The target is a macro domain-containing protein: MAQLTYRIGDATRPIGQGPKIIAHVCNDIGKWGRGFVLALSGRWPEPRARYLAWFGTTDFALGNVQFVQVEPDLWVANLIGQHGIRRRAGDTPVRYPAIRAGLARVADFASKQGASVHMPRIGAGLAGGDWGTIEPIVLEELVAEGIDVTVYDLP

The starting design is an 88-residue minibinder: NYEGVVLTDEDADFMFRFLVDVSEALFDAGDTEHLAELQRKLDEINALSDDAEQFAVYVEAYELFVESGAEMPPAAVRRYEEILRKYA

Here is the predicted structure of the unmutated complex.
Amino acid sequence: MAQLTYRIGDATRPIGQGPKIIAHVCNDIGKWGRGFVLALSGRWPEPRARYLAWFGTTDFALGNVQFVQVEPDLWVANLIGQHGIRRRAGDTPVRYPAIRAGLARVADFASKQGASVHMPRIGAGLAGGDWGTIEPIVLEELVAEGIDVTVYDLP
Amino acid sequence: NYEGVVLTDEDADFMFRFLVDVSEALFDAGDTEHLAELQRKLDEINALSDDAEQFAVYVEAYELFVESGAEMPPAAVRRYEEILRKYA
């Protein structure tokens, strides 16, 4: 039975056996300068390069996902789940329907690769999303579909 | 000191996007100390709801940008400075 597991660790260095996908949330305005994306860039140039090349194309839209292979059996999933980057009173960049749609696409890809999914607390914290809303989406779209998920918190 | 400031969405959006671009430039340069400081300022702006308080942090972040020596397009720098003068 698939599970959601929490660990203290670095989501860019996922643990466990077999193929793995690192899922994270990107904005829809082509910016890669803040938060988890910088940790990804510290390890691999390809996720940023592919994201920037994707910006401005027809498929670059909320709810869509780009899969970037960074090592054998390891992918980064660039999921467009935020509109803009600045929080405002009464509005935040996070778009829960976009995260749901994107995670469904991640589940499809994970099933085809036989991969587990690894992530930070996507959309939460300073991005302004509520993890209490996002966690059920992770459970429904990934775990209920048979995909093992690990969420990493930094120490 | 900035009591009564009301930032337009256009000005706030520009300043925030400018600072995210500076953050990327600092990362590319390997300037981890200024990067960490700038990221804290961006997080603070996002946590604040009062325009005058946010503007004060935008001023501090601009000073950090100048101190860091990061390069940005001259037109973008001029526009940021115009916004700072507009509300000062």
């Amino acid at each position: 039975m698939a599970q959601l597991t929490y660990r203290i660790g670095d989501a860019t260095r996922p643990i466990g056996q077999g193929p793995k996908i690192i899922a994270h949330v990107c904005n829809d305005i082509g910016k890669w300068g803040r938060g988890f994306v910088l940790a990804l860039s510290g390890r691999w140039p390809e996720p940023r390069a592919r994201y920037l090349a994707w910006f401005g194309t027809t498929d670059f839209a909320l709810g869509n996902v780009q899969f970037v292979q960074v090592e054998p059996d390891l992918w980064v999933a660039n999921l467009i789940g935020q509109h803009g980057i600045r929080r405002r009173a009464g509005d935040t960049p996070v778009r829960y329907p976009a995260i749901r749609a994107g995670l469904a696409r991640v589940a499809d890809f994970a099933s085809k690769q036989g991969a587990s999914v690894h992530m930070p607390r996507i959309g939460a914290g300073l991005a302004g999303g509520d993890w209490g809303t996002i966690e059920p989406i992770v459970l429904e779209e990934l775990v209920a579909e048979g995909i093992d998920v690990t969420v990493y918190d930094l120490p | 000191n900035y009591e009564g400031v009301v930032l337009t969405d256009e000005d706030a959006d520009f300043m925030f996007r400018f600072l995210v671009d500076v953050s990327e430039a600092l990362f590319d340069a390997g300037d981890t100390e200024h990067l960490a400081e700038l990221q804290r300022k961006l997080d603070e702006i996002n946590a604040l709801s009062d325009d005058a308080e946010q503007f004060a942090v935008y001023v501090e972040a601009y000073e950090l940008f100048v101190e860091s020596g990061a390069e940005m397009p001259p037109a973008a720098v001029r526009r940021y400075e115009e916004i700072l003068r507009k509300y000062a």

The site is rich in positive charge. Target loops present K31, R34, R86, R87 and R88 alongside nonpolar I29, W32, I85 and L126 and the backbone of G33, while target helices supply L38, S41 and R48. The binder meets this surface with helices 1 and 2. All structures and binding effects described here are predicted by computation; none is measured in a laboratory. Each variant is made from the best design so far, the incumbent, and compared with it.

## Variant 1: F16I/D43E/N46H

F16I/D43E/N46H greatly underperforms the incumbent in silico. Beforehand, F16 on binder helix 1 lies against target I85 and R86. On helix 2, D43 forms a salt bridge with target R34, and N46 hydrogen-bonds to the backbone of target R87. The variant has no reliable pose, and the loss cannot be assigned to any one mutation.

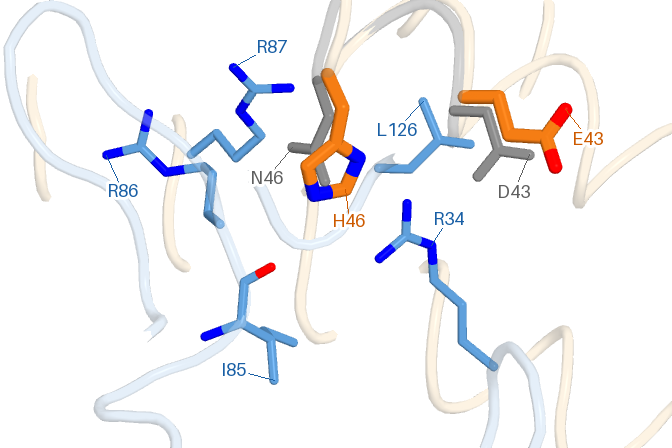
N46H and D43E are laid onto the incumbent's pose, with old side chains gray, new ones orange and target residues, including R34, R87 and L126, blue. Each close-up shows one of several predicted models, with close polar atoms joined by dashes; the description keeps to bonds found in a majority of the models.

## Variant 2: F27Y

With F27Y, the design underperforms in silico. F27, on binder helix 1, rests against target L38 and S41. Tyrosine adds a hydroxyl that may be costly to bury there, although the new pose is too uncertain to confirm this.

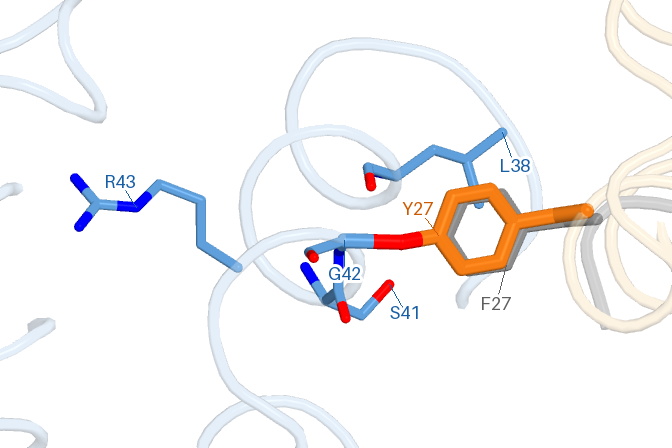
F27Y is shown with target L38, S41, G42 and R43.

## Variant 3: D9F/F16L/D21V

In silico, D9F/F16L/D21V underperforms by a wide margin. On the incumbent's helix 1, D9 pairs with target R86 and R88, D21 pairs with target K31, and F16 covers target I85 and R86. No dependable pose emerges. Removing acids from a basic site is a plausible cause, but the effect of F16L cannot be separated out.

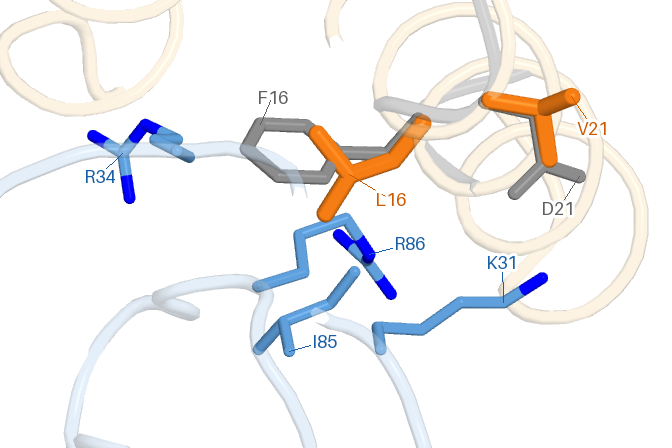
F16L and D21V are laid onto the incumbent's pose beside target K31, R34, I85 and R86.

## Variant 4: E24K

E24K underperforms severely in silico. Binder E24, on helix 1, forms a salt bridge with target R48. Lysine probably turns that attraction into repulsion, and the binder can no longer be placed with confidence.

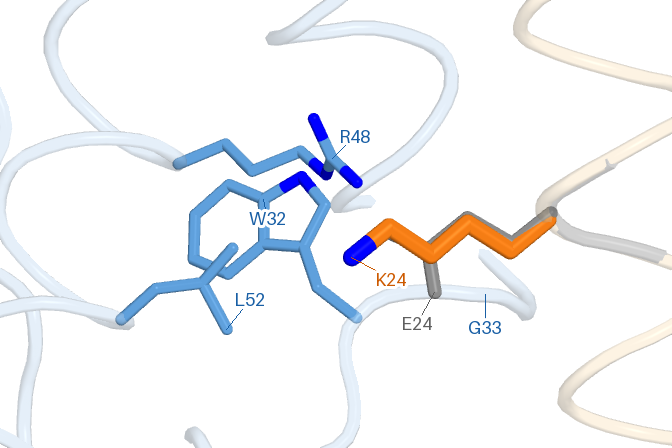
E24K is laid onto the incumbent's pose near target W32, G33, R48 and L52.

## Variant 5: Q39H

Q39H outperforms the starting design in silico and becomes the incumbent. On binder helix 2, Q39 only grazes target G33, R34, G35 and L38. Histidine hydrogen-bonds to the backbone of G33 and leans against R34. This closer hold on the loop seems to outweigh the packing lost between binder L35 and target L38, and between binder D43 and target L126.

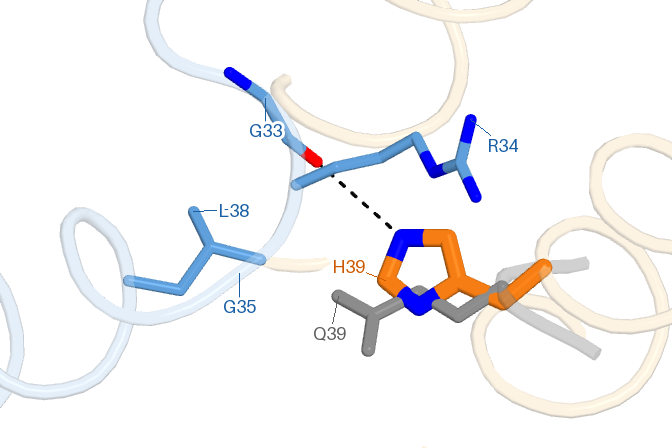
Q39H is shown with target G33, R34, G35 and L38.

## Variant 6: D43W

The D43W variant heavily underperforms the incumbent in silico. The mutation removes the helix 2 carboxylate that pairs with target R34 and substitutes a large, neutral ring system. Lost attraction or crowding could be responsible, but there is no trustworthy pose to distinguish them.

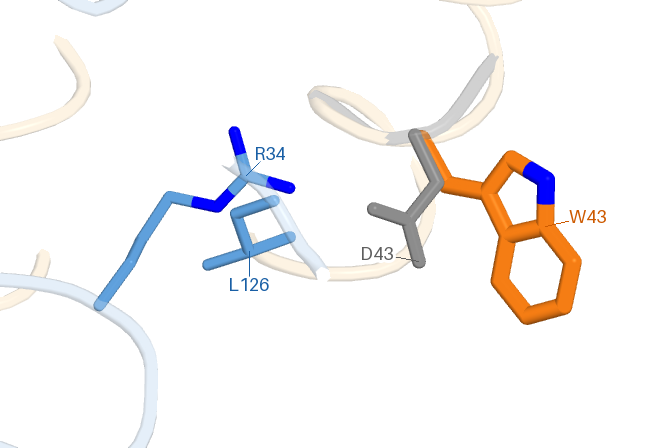
D43W is laid onto the incumbent's pose beside target R34 and L126.

## Variant 7: D9W

D9W underperforms sharply in silico. Binder D9, early in helix 1, makes a salt bridge with target R86. The variant's placement is uncertain, but the result suggests that aromatic bulk cannot stand in for this charge pair.

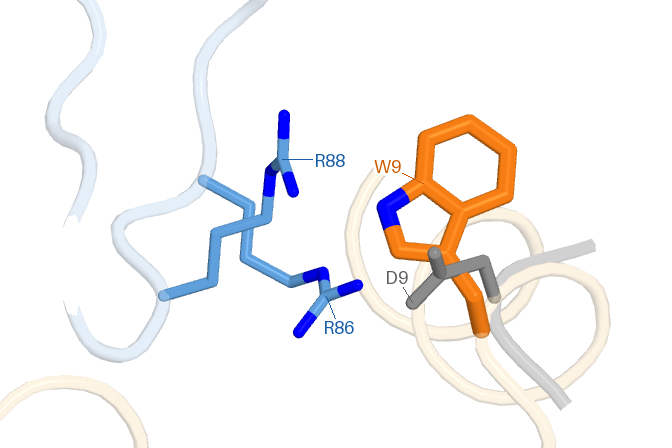
D9W is shown with target R86 and R88.

## Variant 8: F16R

F16R yields a design that greatly underperforms in silico. Binder F16 offers a nonpolar face to target I85 and R86. Arginine would bring positive charge beside both a hydrophobic side chain and another arginine, which may explain why no convincing pose is found.

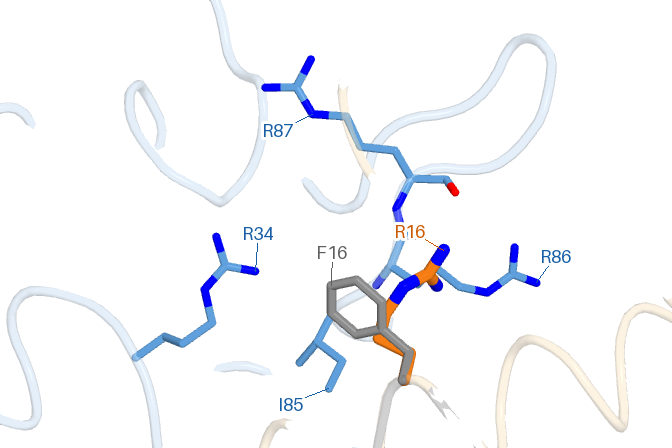
F16R is laid onto the incumbent's pose near target R34, I85, R86 and R87.

## Variant 9: R17Q/V20M/S23F

Together, R17Q/V20M/S23F underperform by a large margin in silico. Along the incumbent's helix 1, R17 touches target I29, V20 sits against target G33 and I85, and S23 hydrogen-bonds to the G33 backbone. Larger side chains at 20 and 23 may crowd this close approach, but the pose is unresolved and no mutation is isolated.

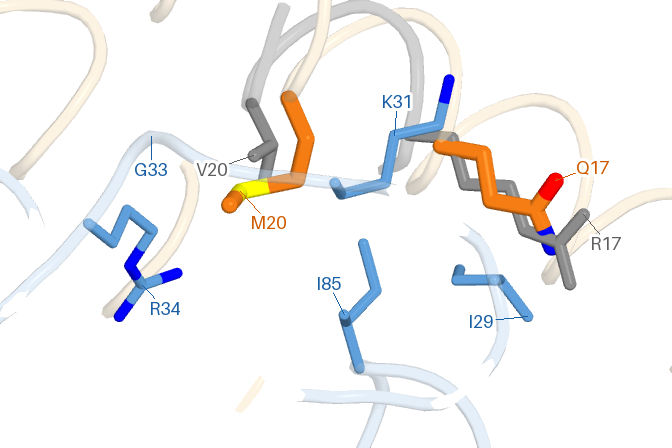
V20M and R17Q are shown with target I29, K31, G33, R34 and I85.

## Variant 10: V20L

V20L underperforms the incumbent in silico. Leucine keeps valine's contacts with target G33 and I85 and also reaches K31 and R34, but binder H39 loses its hydrogen bond to G33. The longer side chain may shift the fit against the loop, so that added packing costs an interaction elsewhere.

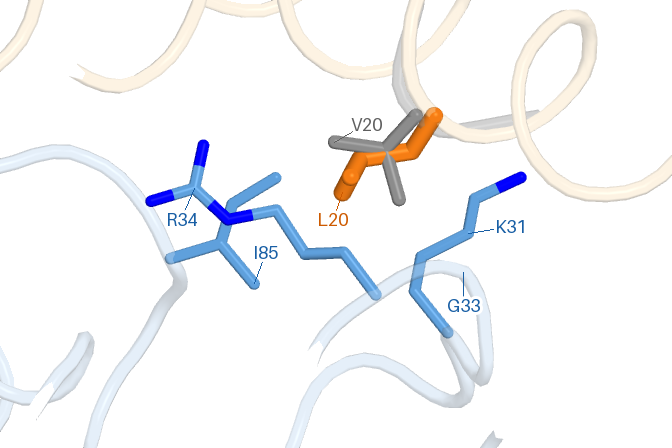
V20L is shown with target K31, G33, R34 and I85.

## Variant 11: R17E

In silico, R17E outperforms by a wide margin and is carried forward with Q39H. The helix 1 glutamate still touches target I29 and now meets I85, while binder D13 gains a salt bridge with target R88. E17 forms no salt bridge itself, so the benefit may come from a better overall charge match with the basic site.

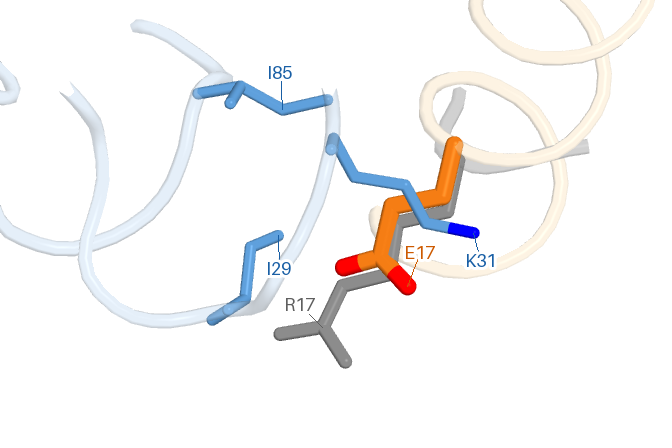
R17E is shown with target I29, K31 and I85.

## Variant 12: E24L

E24L outperforms the incumbent in silico and is kept. Leucine gives up the salt bridge with target R48 but still lies against that residue and adds contact with target W32. Binder D28 now pairs with R48, and binder S23 settles against target G33. Unlike lysine, leucine apparently supplies useful nonpolar surface without repelling the arginine.

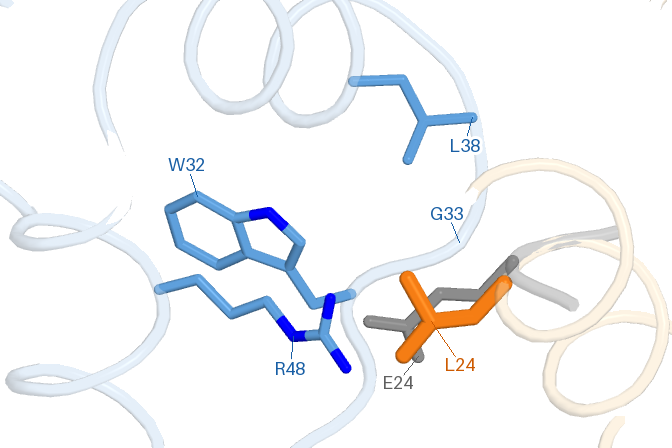
E24L is shown with target W32, G33, L38 and R48.

## Variant 13: F16M/S23A/N46D

F16M/S23A/N46D outperforms in silico, and all three mutations enter the incumbent. Binder M16 retains the packing against target I85 and R86, and A23 stays against target G33 without serine's hydrogen bond. Binder D46 keeps contact with target R87 and adds a salt bridge to target R34, which gains a backbone hydrogen bond with binder L42 but loses contact with binder V20. The new charge pair is a plausible contributor, though the gain belongs to the set.

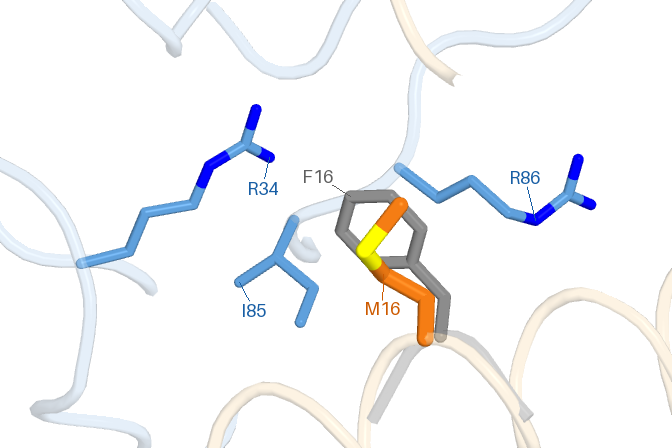
F16M is shown with target R34, I85 and R86.

## Variant 14: M16V

M16V performs on a par with the incumbent in silico, so methionine stays. Valine meets the same target residues, I85 and R86, suggesting that this position accepts nonpolar side chains of different shapes.

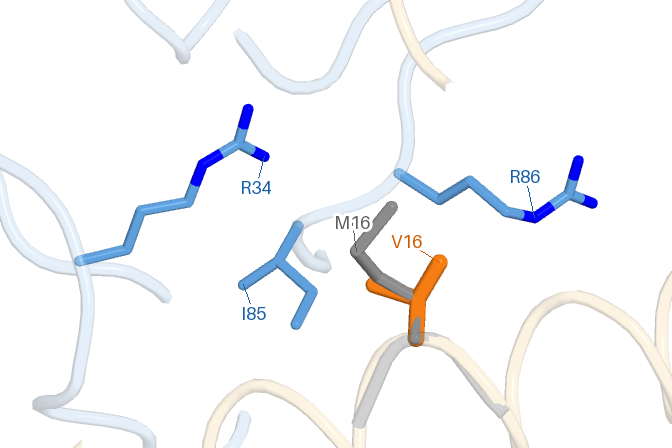
M16V is shown with target R34, I85 and R86.

## Variant 15: Y58H

Y58H roughly matches the incumbent in silico and is not adopted. Y58, on binder helix 3, only brushes target R86, and histidine makes no lasting contact. The position is probably too peripheral for this swap to matter.

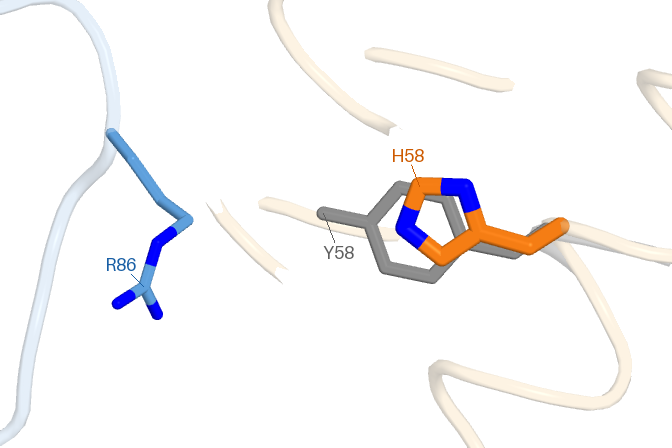
Y58H is shown with target R86.

## Variant 16: M16H/A23R/F27H

With M16H/A23R/F27H, the design underperforms drastically in silico. The original helix 1 residues face target I85 and R86 (M16), G33 (A23), and L38 and S41 (F27). The mutations make each position more polar and add bulk and positive charge at 23. Any of these could hurt, and no credible pose is available to settle which.

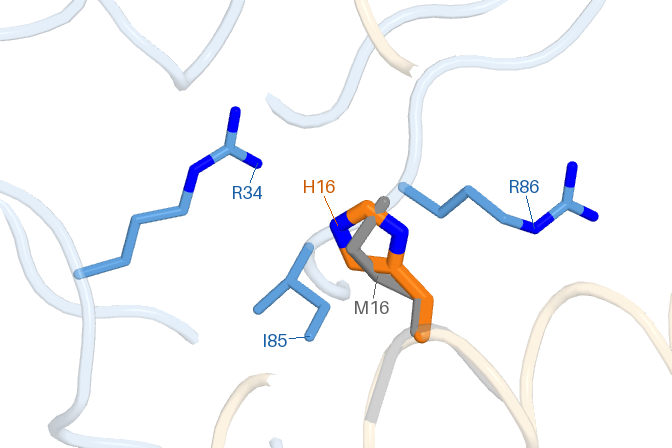
M16H is laid onto the incumbent's pose beside target R34, I85 and R86.

## What this target wants

The best design overall carries F16M/R17E/S23A/E24L/Q39H/N46D, has a confidently predicted interface and far outperforms the start in silico: NYEGVVLTDEDADFMMEFLVDVALALFDAGDTEHLAELHRKLDEIDALSDDAEQFAVYVEAYELFVESGAEMPPAAVRRYEEILRKYA

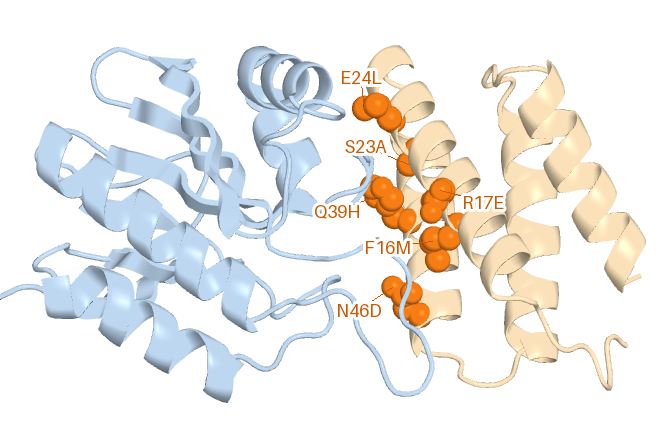
The whole final complex shows the target in pale blue, the binder in pale orange and side chains that differ from the start as orange spheres.

The predictions favor acidic side chains facing the target's basic ones: binder D9 and D13 at target R86 and R88, D21 at K31, D28 at R48, and D43 and D46 at R34. They also prefer glutamate to arginine at binder position 17.

Among these charges, they favor a nonpolar stripe along binder helix 1: methionine or valine at 16 against target I85 and R86, compact V20 and A23 at target G33, L24 at target W32 and R48, and F27 at target L38 and S41. On helix 2, they favor histidine at 39, hydrogen-bonded to the target's G33 backbone.

They argue against positive charge at binder positions 16, 17 and 24, tryptophan in place of the acids at 9 and 43, extra bulk at 20, and a hydroxyl on the ring at 27.